# Editing a nanobody against an archaeal DUF4258 protein

The target is a DUF4258 domain-containing protein from Archaea.

Target sequence: MLIDKIKEQILLNNYIITFHAHRRMDERGISTEDLVNLILDGSIIEDYPDSRPCPSALIAGRAGWRYCHAVVALCENHLRIITVYWPEDGEWKDNMTRRMN

Starting nanobody, numbered sequentially rather than by an antibody scheme: EVQLVESGGGVVQPGRSLRLSCAASGFTLSDYAMHWVRQAPGKGLEWIGNILSEGFIFYNPSLKSLVTISRDDSTNTLYLQMNSLRAEDTAIYYCARDKDPGVGRRGRYDSWGKGTLVTVSS

Modelled complex:
């Protein structure tokens, strides 16, 4: 999955935030502006080619001064925002590398 | 309150298929990320995959060809279909609820069941 194609969908406003993803953003205090900014700044840090129904990726990028993570799926006609969260140090090294154990 | 009950385990011959069920009560499955994990004798927990509240499904890459996860919202039941079973798939299989709908992580589960034993024996 190419990050440039994902950023293109964001710039074209061709993405869907699911009802559940909106709930998670609200619970975590992540605005739509934060989401757009993290993706446009971001890079793919994990690739999930076998996810269903569409292939997906974990993007890490900055929303202001904080690193933020989004799982996005690139479906045939659009981008889907699956979840968005602030990475926790207990789970991520330098906000980029999933910790083991 | 929150309960997860796995079933469908048993003794099967190598090469056969088995479907496991996880009946949930006390909460709605589609409000949470749900995981399948397993523990082989003398081993640590191995993550199999999950299904997020939105319905997206993610798999452990080393197991992706063996397993299929599905969810039936009308019965509040999670399923794990396993195919072409091998002796190394012998394990206790657990379903687990994740408080945070991230993609796969050991130790984030806030509820899980007692498990169901699958024994693959020639």
């Amino acid at each position: 999955m190419l990050i440039d194609k994902i950023k293109e969908q964001i710039l074209l406003n061709n993405y869907i935030i699911t009802f559940h993803a909106h709930r998670r953003m609200d619970e975590r205090g992540i605005s739509t502006e934060d989401l757009v900014n993290l993706i446009l700044d971001g890079s793919i840090i994990e690739d999930y080619p076998d996810s269903r129904p569409c292939p997906s990726a974990l993007i890490a990028g900055r929303a202001g001064w904080r690193y933020c993570h989004a799982v996005v799926a690139l479906c045939e006609n659009h981008l889907r925002i699956i979840t968005v969260y602030w990475p926790e140090d207990g789970e991520w090294k330098d906000n980029m590398t999933r910790r083991m154990n | 309150e929150v309960q997860l009950v796995e079933s469908g385990g048993g003794v099967v011959q190598p090469g056969r298929s088995l479907r496991l069920s996880c009946a949930a009560s006390g909460f709605t499955l589609s409000d949470y990320a749900m995981h399948w994990v397993r523990q082989a004798p003398g081993k640590g927990l191995e993550w199999i995959g999950n299904i997020l509240s939105e319905g997206f499904i993610f798999y452990n890459p080393s197991l992706k060809s063996l397993v299929t996860i599905s969810r039936d919202d009308s019965t509040n039941t999670l399923y794990l279909q396993m195919n072409s079973l091998r002796a190394e798939d012998t394990a206790i299989y657990y379903c687990a609820r994740d408080k945070d709908p991230g993609v796969g992580r050991r130790g984030r589960y806030d509820s899980w069941g007692k498990g169901t034993l699958v024994t693959v024996s020639s």

Every structure and outcome here comes from computational prediction, and none is measured in an assay.

1. The first step pairs Phe58Tyr in CDR2 with Arg105Tyr in CDR3. In the starting binder, Phe58 rests against target Tyr48, Ser51 and Val71, while Arg105 lies against target Glu91. The predicted verdict on this variant is detrimental. It has no reliable placement on the target, so there are no new contacts to read. An added hydroxyl may be unwelcome near target Val71, but either edit could be responsible. The starting design remains the current lead.

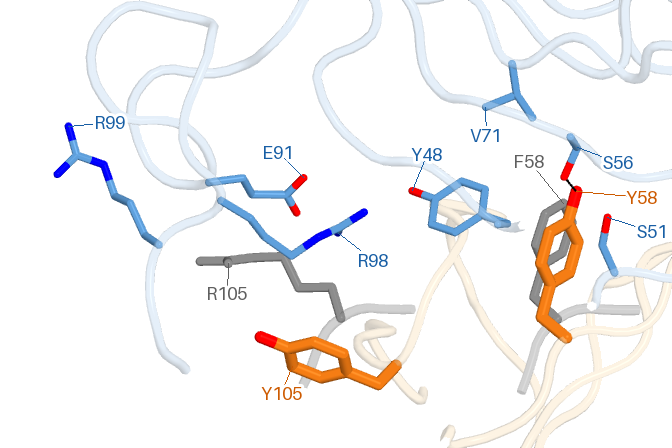
Phe58Tyr and Arg105Tyr, with old side chains in gray, new ones in orange, and target residues including Tyr48, Ser51, Val71 and Glu91 in blue. These views use one predicted model apiece and draw its polar contacts as dashes; a bond that most other predictions lack is treated as absent in the text.

2. Next come Phe56Met in CDR2 and Asp100Tyr in CDR3. Binder Phe56 nestles among target Arg52, Pro53, Cys54, Ala73, Arg80 and Ile82, and binder Asp100 forms a salt bridge with target Arg28. The effect of the pair on predicted binding is negative. The modelled complex is too uncertain to interpret. Trading a rigid ring for a flexible chain could be costly, as could removing a charge pair, and this step cannot separate the two. Neither edit is kept.

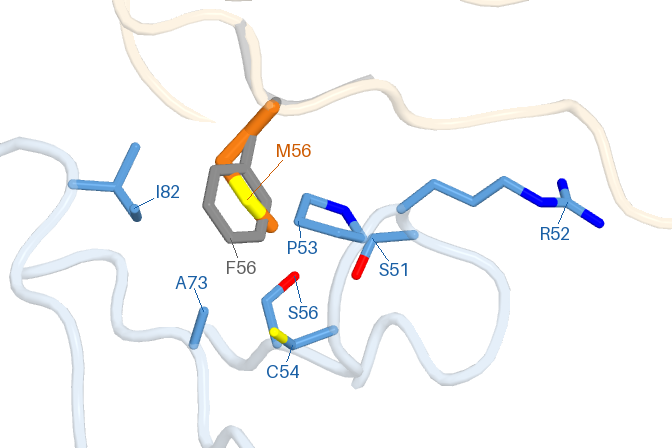
Phe56Met, shown with target residues including Arg52, Pro53, Cys54, Ala73 and Ile82.

3. Ile57Tyr changes a CDR2 residue whose backbone hydrogen-bonds to the backbone of target Arg52. Basically, the edit pushes predicted binding downward, and Ile57 stays. No dependable pose emerges. Tyrosine can make the same backbone bond in principle, so the trouble may lie in side-chain shape: beta-branched isoleucine tends to favor the extended backbone that suits such pairing.

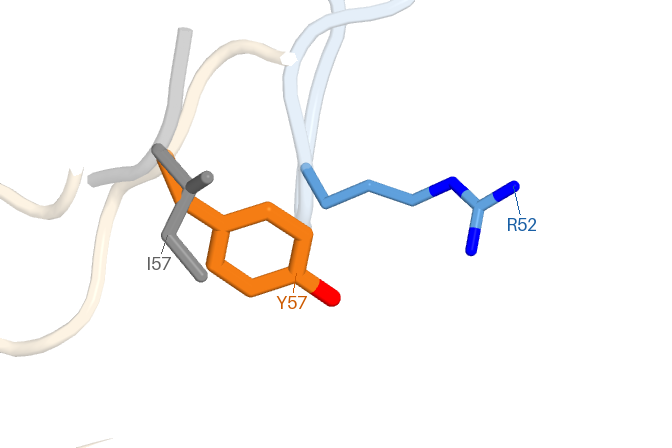
Ile57Tyr, shown with target Arg52.

4. Asp31Trp puts a large aromatic into CDR1, where the aspartate has no consistent contact with the target. Set against the current lead, the variant's computed verdict is inconsequential. The tryptophan only grazes target Arg23, which suggests that this position is too peripheral to bury much surface. The edit is not carried forward.

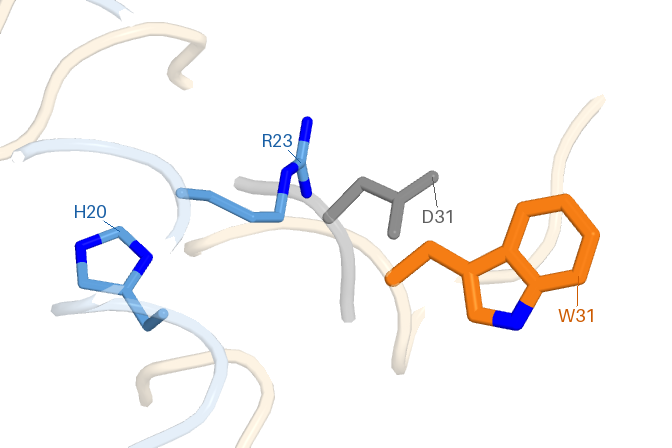
Asp31Trp, shown with target His20 and Arg23.

5. Asp100Trp replaces the CDR3 aspartate that pairs with target Arg28, this time as a single edit. Its effect on modelled binding is negative. The prediction cannot place this variant with confidence. Tryptophan both removes the negative charge and adds bulk, and either change could matter beside the target's arginine. The current lead keeps Asp100.

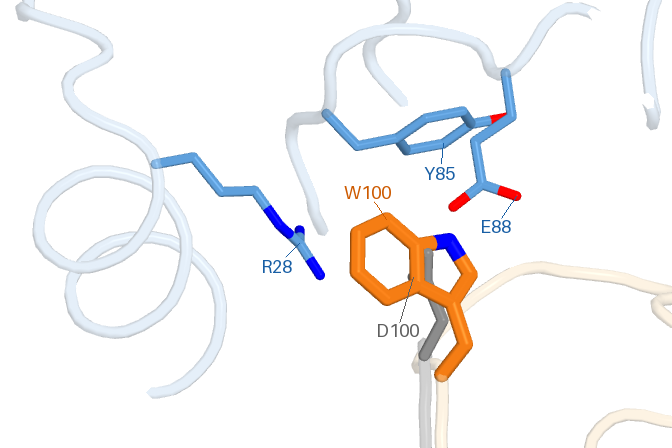
Asp100Trp, shown with target Arg28, Tyr85 and Glu88.

6. Val103Trp enlarges a CDR3 residue that touches target Tyr48 and Val71 and hydrogen-bonds through its backbone to target Arg98. Basically, this pushes predicted binding upward. The tryptophan retains those contacts, reaches target Thr83 and Tyr85, and adds a hydrogen bond to target Tyr48. The likely reason is that the broad indole covers a stretch of the target's strands that valine is too small to span. This variant becomes the current lead.

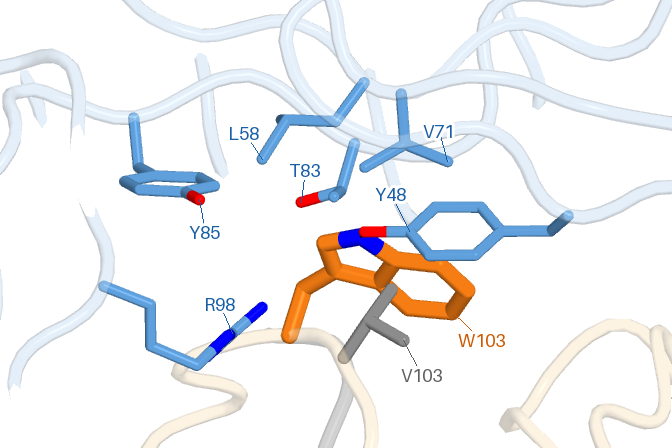
Val103Trp, shown with target Tyr48, Leu58, Val71, Thr83, Tyr85 and Arg98.

7. Pro101Asp and Arg105Leu go into CDR3 together. In the current lead, Pro101 leans on target Arg24, and Arg105 no longer has a steady partner. The predicted verdict is strongly beneficial. The binder shifts, with Leu105 settling on target Tyr48 and Val71 while Asp101 just brushes target His20 and Arg24. Binder Trp47 gains contact with target Tyr48, binder Phe58 with target Ile82, and binder Tyr59 with target Asp50. In exchange, binder Trp103 leaves target Tyr48, and framework Lys64 gives up its salt bridge to target Asp50. Leucine plausibly suits that hydrophobic patch better than arginine, and aspartate may suit its basic surroundings, but neither edit is tested alone. Both join Val103Trp in the current lead.

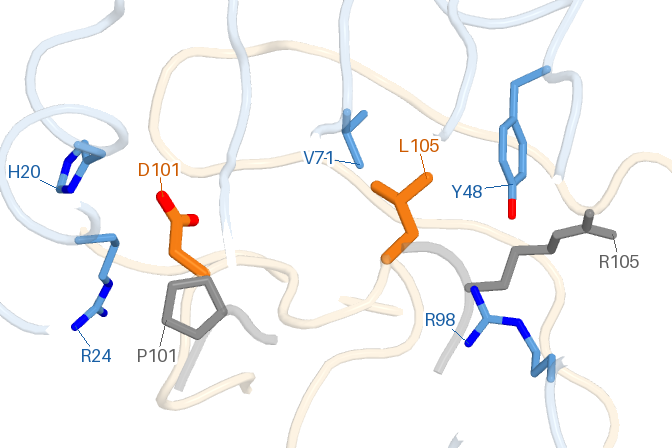
Arg105Leu and Pro101Asp, with the old binder overlaid on the new pose, alongside target His20, Arg24, Tyr48, Val71 and Arg98.

8. This step combines Trp103Ile and Gly107Lys in CDR3. Binder Trp103 now lies against target Tyr85 and Glu88, and binder Gly107 has no lasting target contact. The effect on computed binding is negative. In a shifted pose, Ile103 touches target Tyr48 and makes a backbone hydrogen bond to target Arg98. Lys107 runs along target Gly90, Glu91, Arg99 and Asn101, with hydrogen bonds to target Glu91, Met100 and Asn101. However, the contacts that binder Trp47, Phe58 and Tyr59 gained in step 7 disappear, and the new ones apparently do not compensate. Both edits are dropped.

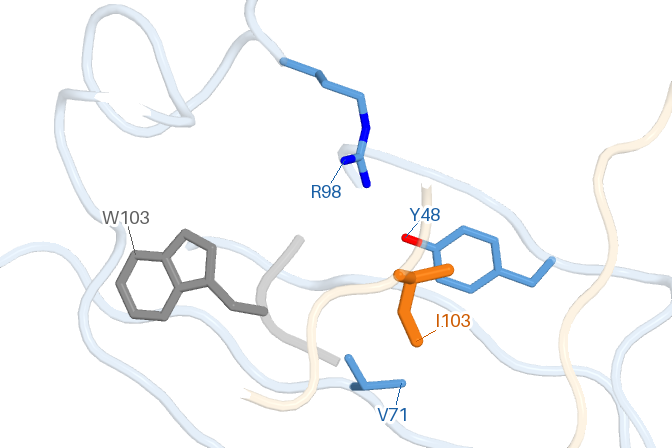
Trp103Ile, with the old binder overlaid on the new pose, alongside target Tyr48, Val71 and Arg98.

9. Gly107Lys is now tried alone, replacing the same contact-free glycine. Basically, it pushes predicted binding sharply downward. Here the lysine finds no stable partner, and the pose moves. Framework Trp47 and Pro61 come off target Tyr48, and binder Trp103 loses target Glu88, although salt bridges form from binder Lys64 and Asp100 to target Asp50 and Arg24, respectively. Glycine may permit a loop shape that lysine disfavors, which would let it matter without touching the target. Gly107 stays.

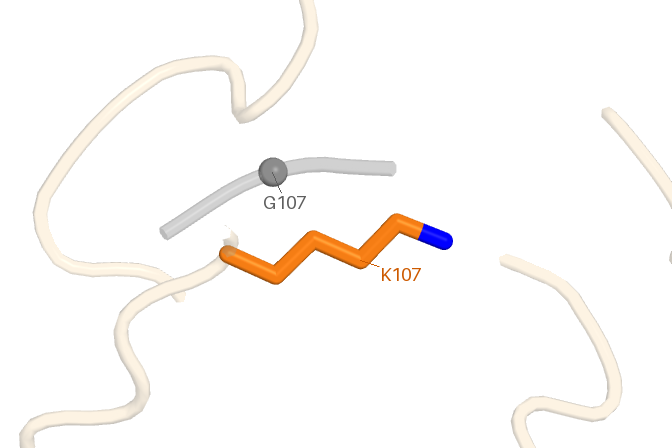
Gly107Lys, with no target residue near enough to be drawn.

10. Asp100Ser and Arg106Leu remove opposite charges from CDR3. In the current lead, Asp100 only skims target Arg24 and Arg28. Binder Arg106 hydrogen-bonds to target Tyr48 and lies against target Arg98 despite their like charges. The computed verdict on the pair is strongly detrimental. Ser100 makes no steady contact, and Leu106 hardly reaches target Glu91 and Asn101. Binder Trp47 and Pro61 lose target Tyr48, and binder Phe58 loses target Ile82. Any relief of charge repulsion seems to be outweighed, and neither edit is kept.

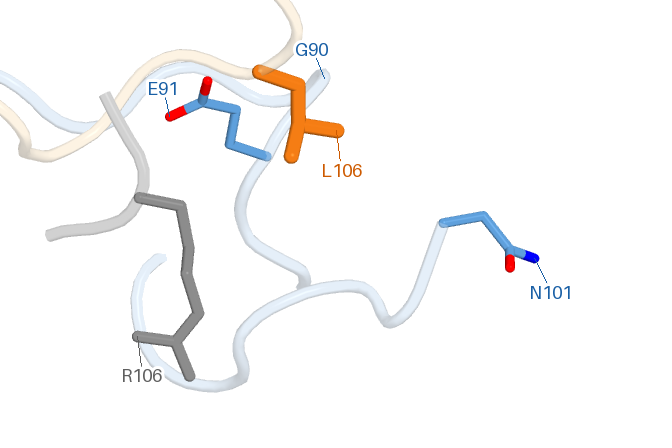
Arg106Leu, with the old binder overlaid on the new pose, alongside target Gly90, Glu91 and Asn101.

11. Arg106Leu is next paired with Gly107Lys, changing the arginine that meets target Tyr48 and Arg98 and the contact-free glycine beside it. The effect on predicted binding is strongly negative. Leu106 again makes only glancing contact with target Glu91 and Asn101, while Lys107 brings its positive charge near target Arg98. That repulsion may contribute, but Gly107Lys already does badly without it in step 9, so the result also says little about the leucine. The current lead is unchanged.

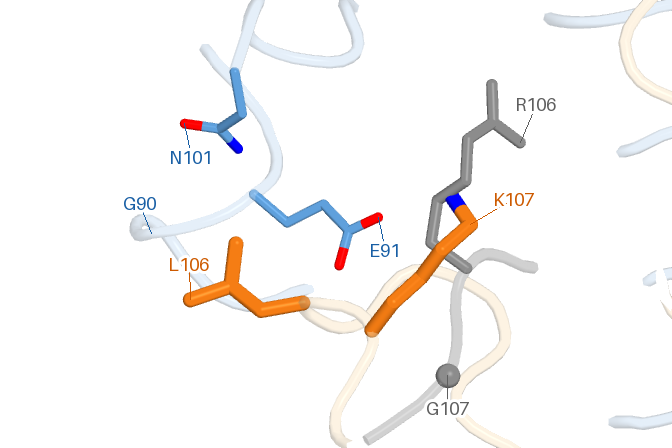
Arg106Leu and Gly107Lys, with the old binder overlaid on the new pose, alongside target Gly90, Glu91 and Asn101.

12. Ile57Ala and Trp103Ile shrink side chains in CDR2 and CDR3. Binder Ile57 has its backbone bond to target Arg52, and binder Trp103 covers target Tyr85 and Glu88. Basically, the pair pushes modelled binding far downward. Ala57 keeps the backbone bond, but Ile103 merely grazes target Glu91. Binder Trp47, Pro61 and Arg106 lose their interactions with target Tyr48, and a new salt bridge from binder Asp101 to target Arg24 does not appear to make up for that. Both edits are set aside.

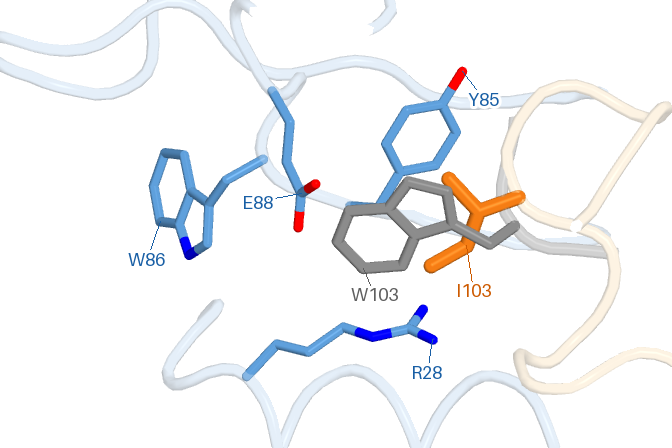
Trp103Ile, shown with target Arg28, Tyr85, Trp86 and Glu88.

13. Trp103Ile by itself removes the indole that sits on target Tyr85 and Glu88. The predicted verdict is strongly detrimental, so Trp103 stays. Isoleucine offers only a backbone hydrogen bond to target Arg98, and target Tyr48 loses its contact with binder Pro61 and its hydrogen bond with binder Arg106. Together with step 6, this suggests that smaller aliphatic side chains lack the reach needed here. Note that Trp103Ile and Gly107Lys each cost more alone than they do together in step 8, perhaps because the lysine finds partners in that shifted pose.

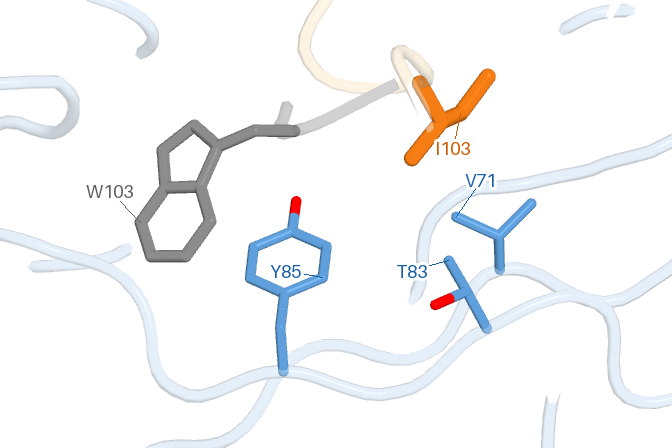
Trp103Ile, with the old binder overlaid on the new pose, alongside target Val71, Thr83 and Tyr85.

14. Ile57Ala now comes with Arg106Leu. The binder's isoleucine pairs with the backbone of target Arg52, and its arginine contacts target Tyr48 and Arg98. The effect on expected binding is strongly negative. Ala57 preserves the backbone bond, while Leu106 scarcely meets target Glu91. Binder Asp101 gains a salt bridge to target Arg28 and a hydrogen bond to target Thr83. Binder Trp103 trades target Glu88 for target Tyr48, which framework Trp47 and Pro61 no longer touch. The lost packing may outweigh the added polar contacts, though the blame cannot be divided between the edits. Neither is kept.

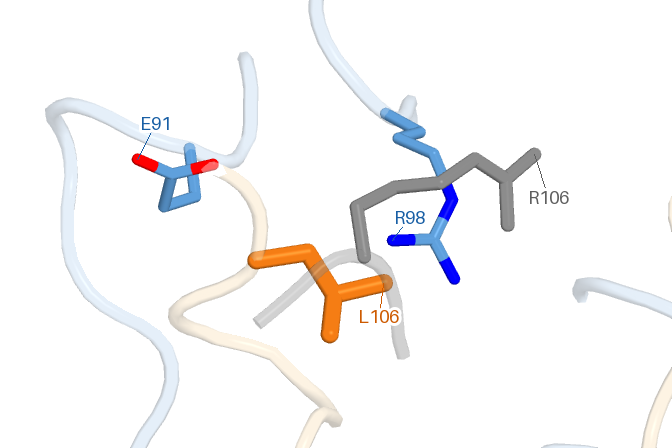
Arg106Leu, with the old binder overlaid on the new pose, alongside target Glu91 and Arg98.

15. Asp100Ser alone changes the CDR3 aspartate that lightly touches target Arg24 and Arg28. Basically, it pushes predicted binding steeply downward. Serine has no regular target contact, and the step 7 gains at binder Trp47, Phe58 and Tyr59 vanish as the salt bridge from binder Lys64 to target Asp50 returns. The aspartate's slight contacts do not explain so large a drop. Longer-range attraction to the arginines might, and that would also fit the results with uncharged tryptophan and tyrosine. Asp100 stays.

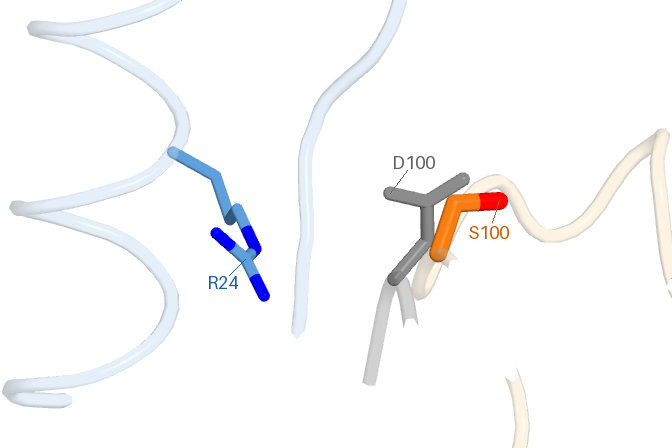
Asp100Ser, shown with target Arg24.

16. Ile57Ala alone trims the CDR2 residue that pairs with the backbone of target Arg52. The computed verdict is strongly detrimental. The backbone bond survives, but its surroundings rearrange: binder Tyr59 moves from target Asp50 to Arg52, binder Phe58 loses target Ile82, and binder Trp47 loses target Tyr48. Since both the larger tyrosine and the smaller alanine fare worse, isoleucine probably helps hold CDR2 in shape. The edit is not kept.

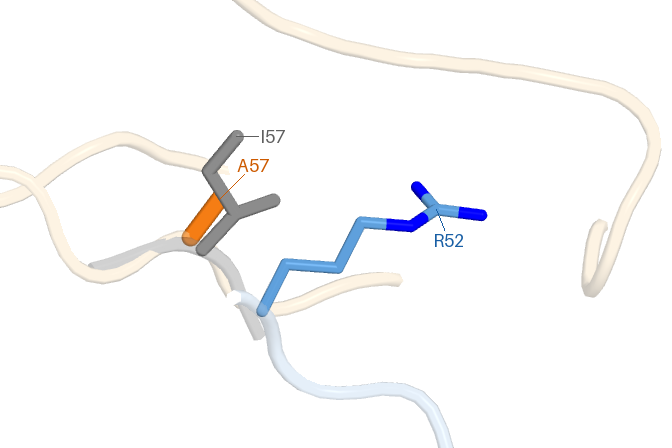
Ile57Ala, shown with target Arg52.

The best design overall is the one from step 7, which carries Pro101Asp, Val103Trp and Arg105Leu. It is predicted to bind far better than the start, and its interface is modelled with confidence.

Final sequence: EVQLVESGGGVVQPGRSLRLSCAASGFTLSDYAMHWVRQAPGKGLEWIGNILSEGFIFYNPSLKSLVTISRDDSTNTLYLQMNSLRAEDTAIYYCARDKDDGWGLRGRYDSWGKGTLVTVSS

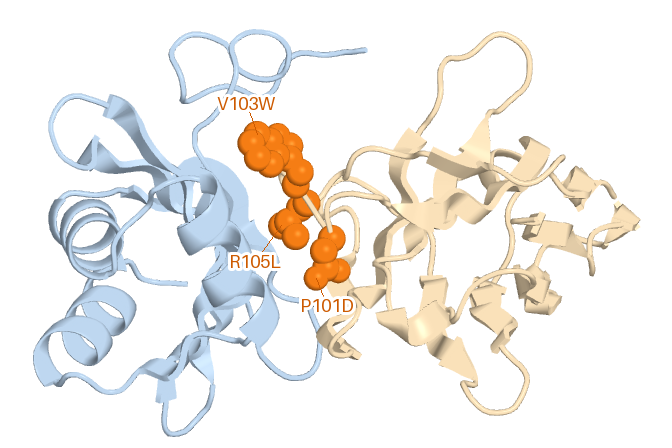
The whole final complex, with the target in pale blue, the binder in pale orange, and the side chains from Pro101Asp, Val103Trp and Arg105Leu as orange spheres.

For this target, the predictions favor hydrophobic and aromatic cover over its Tyr48 and Val71. Binder Phe58 and Leu105 touch both, and framework Trp47 and Pro61 also sit against the tyrosine. Nearby, binder Phe56 fits among target Arg52, Pro53, Ala73, Arg80 and Ile82, and binder Tyr59 meets target Asp50. The phenylalanines are changed only in paired edits, and Leu105 arrives together with Asp101, so their individual contributions remain uncertain.

Single edits give the clearest predicted preferences in the binder: a large aromatic at 103 for target Tyr85 and Glu88, an acid at 100 near target Arg24 and Arg28, isoleucine at 57 for the stretch that pairs with target Arg52, and glycine at 107. Binder Arg106 looks worth keeping for its hydrogen bond to target Tyr48, although it is only replaced alongside edits that do badly on their own. Binder Arg108, never edited, forms salt bridges with target Glu88 and Glu91.

The predictions argue against shrinking binder position 103, neutralizing 100, or treating 57 and 107 as free to change because they have no side-chain contact with the target. They also give little reason to chase extra salt bridges at the expense of packing around target Tyr48, a trade that recurs in the variants predicted to bind less well.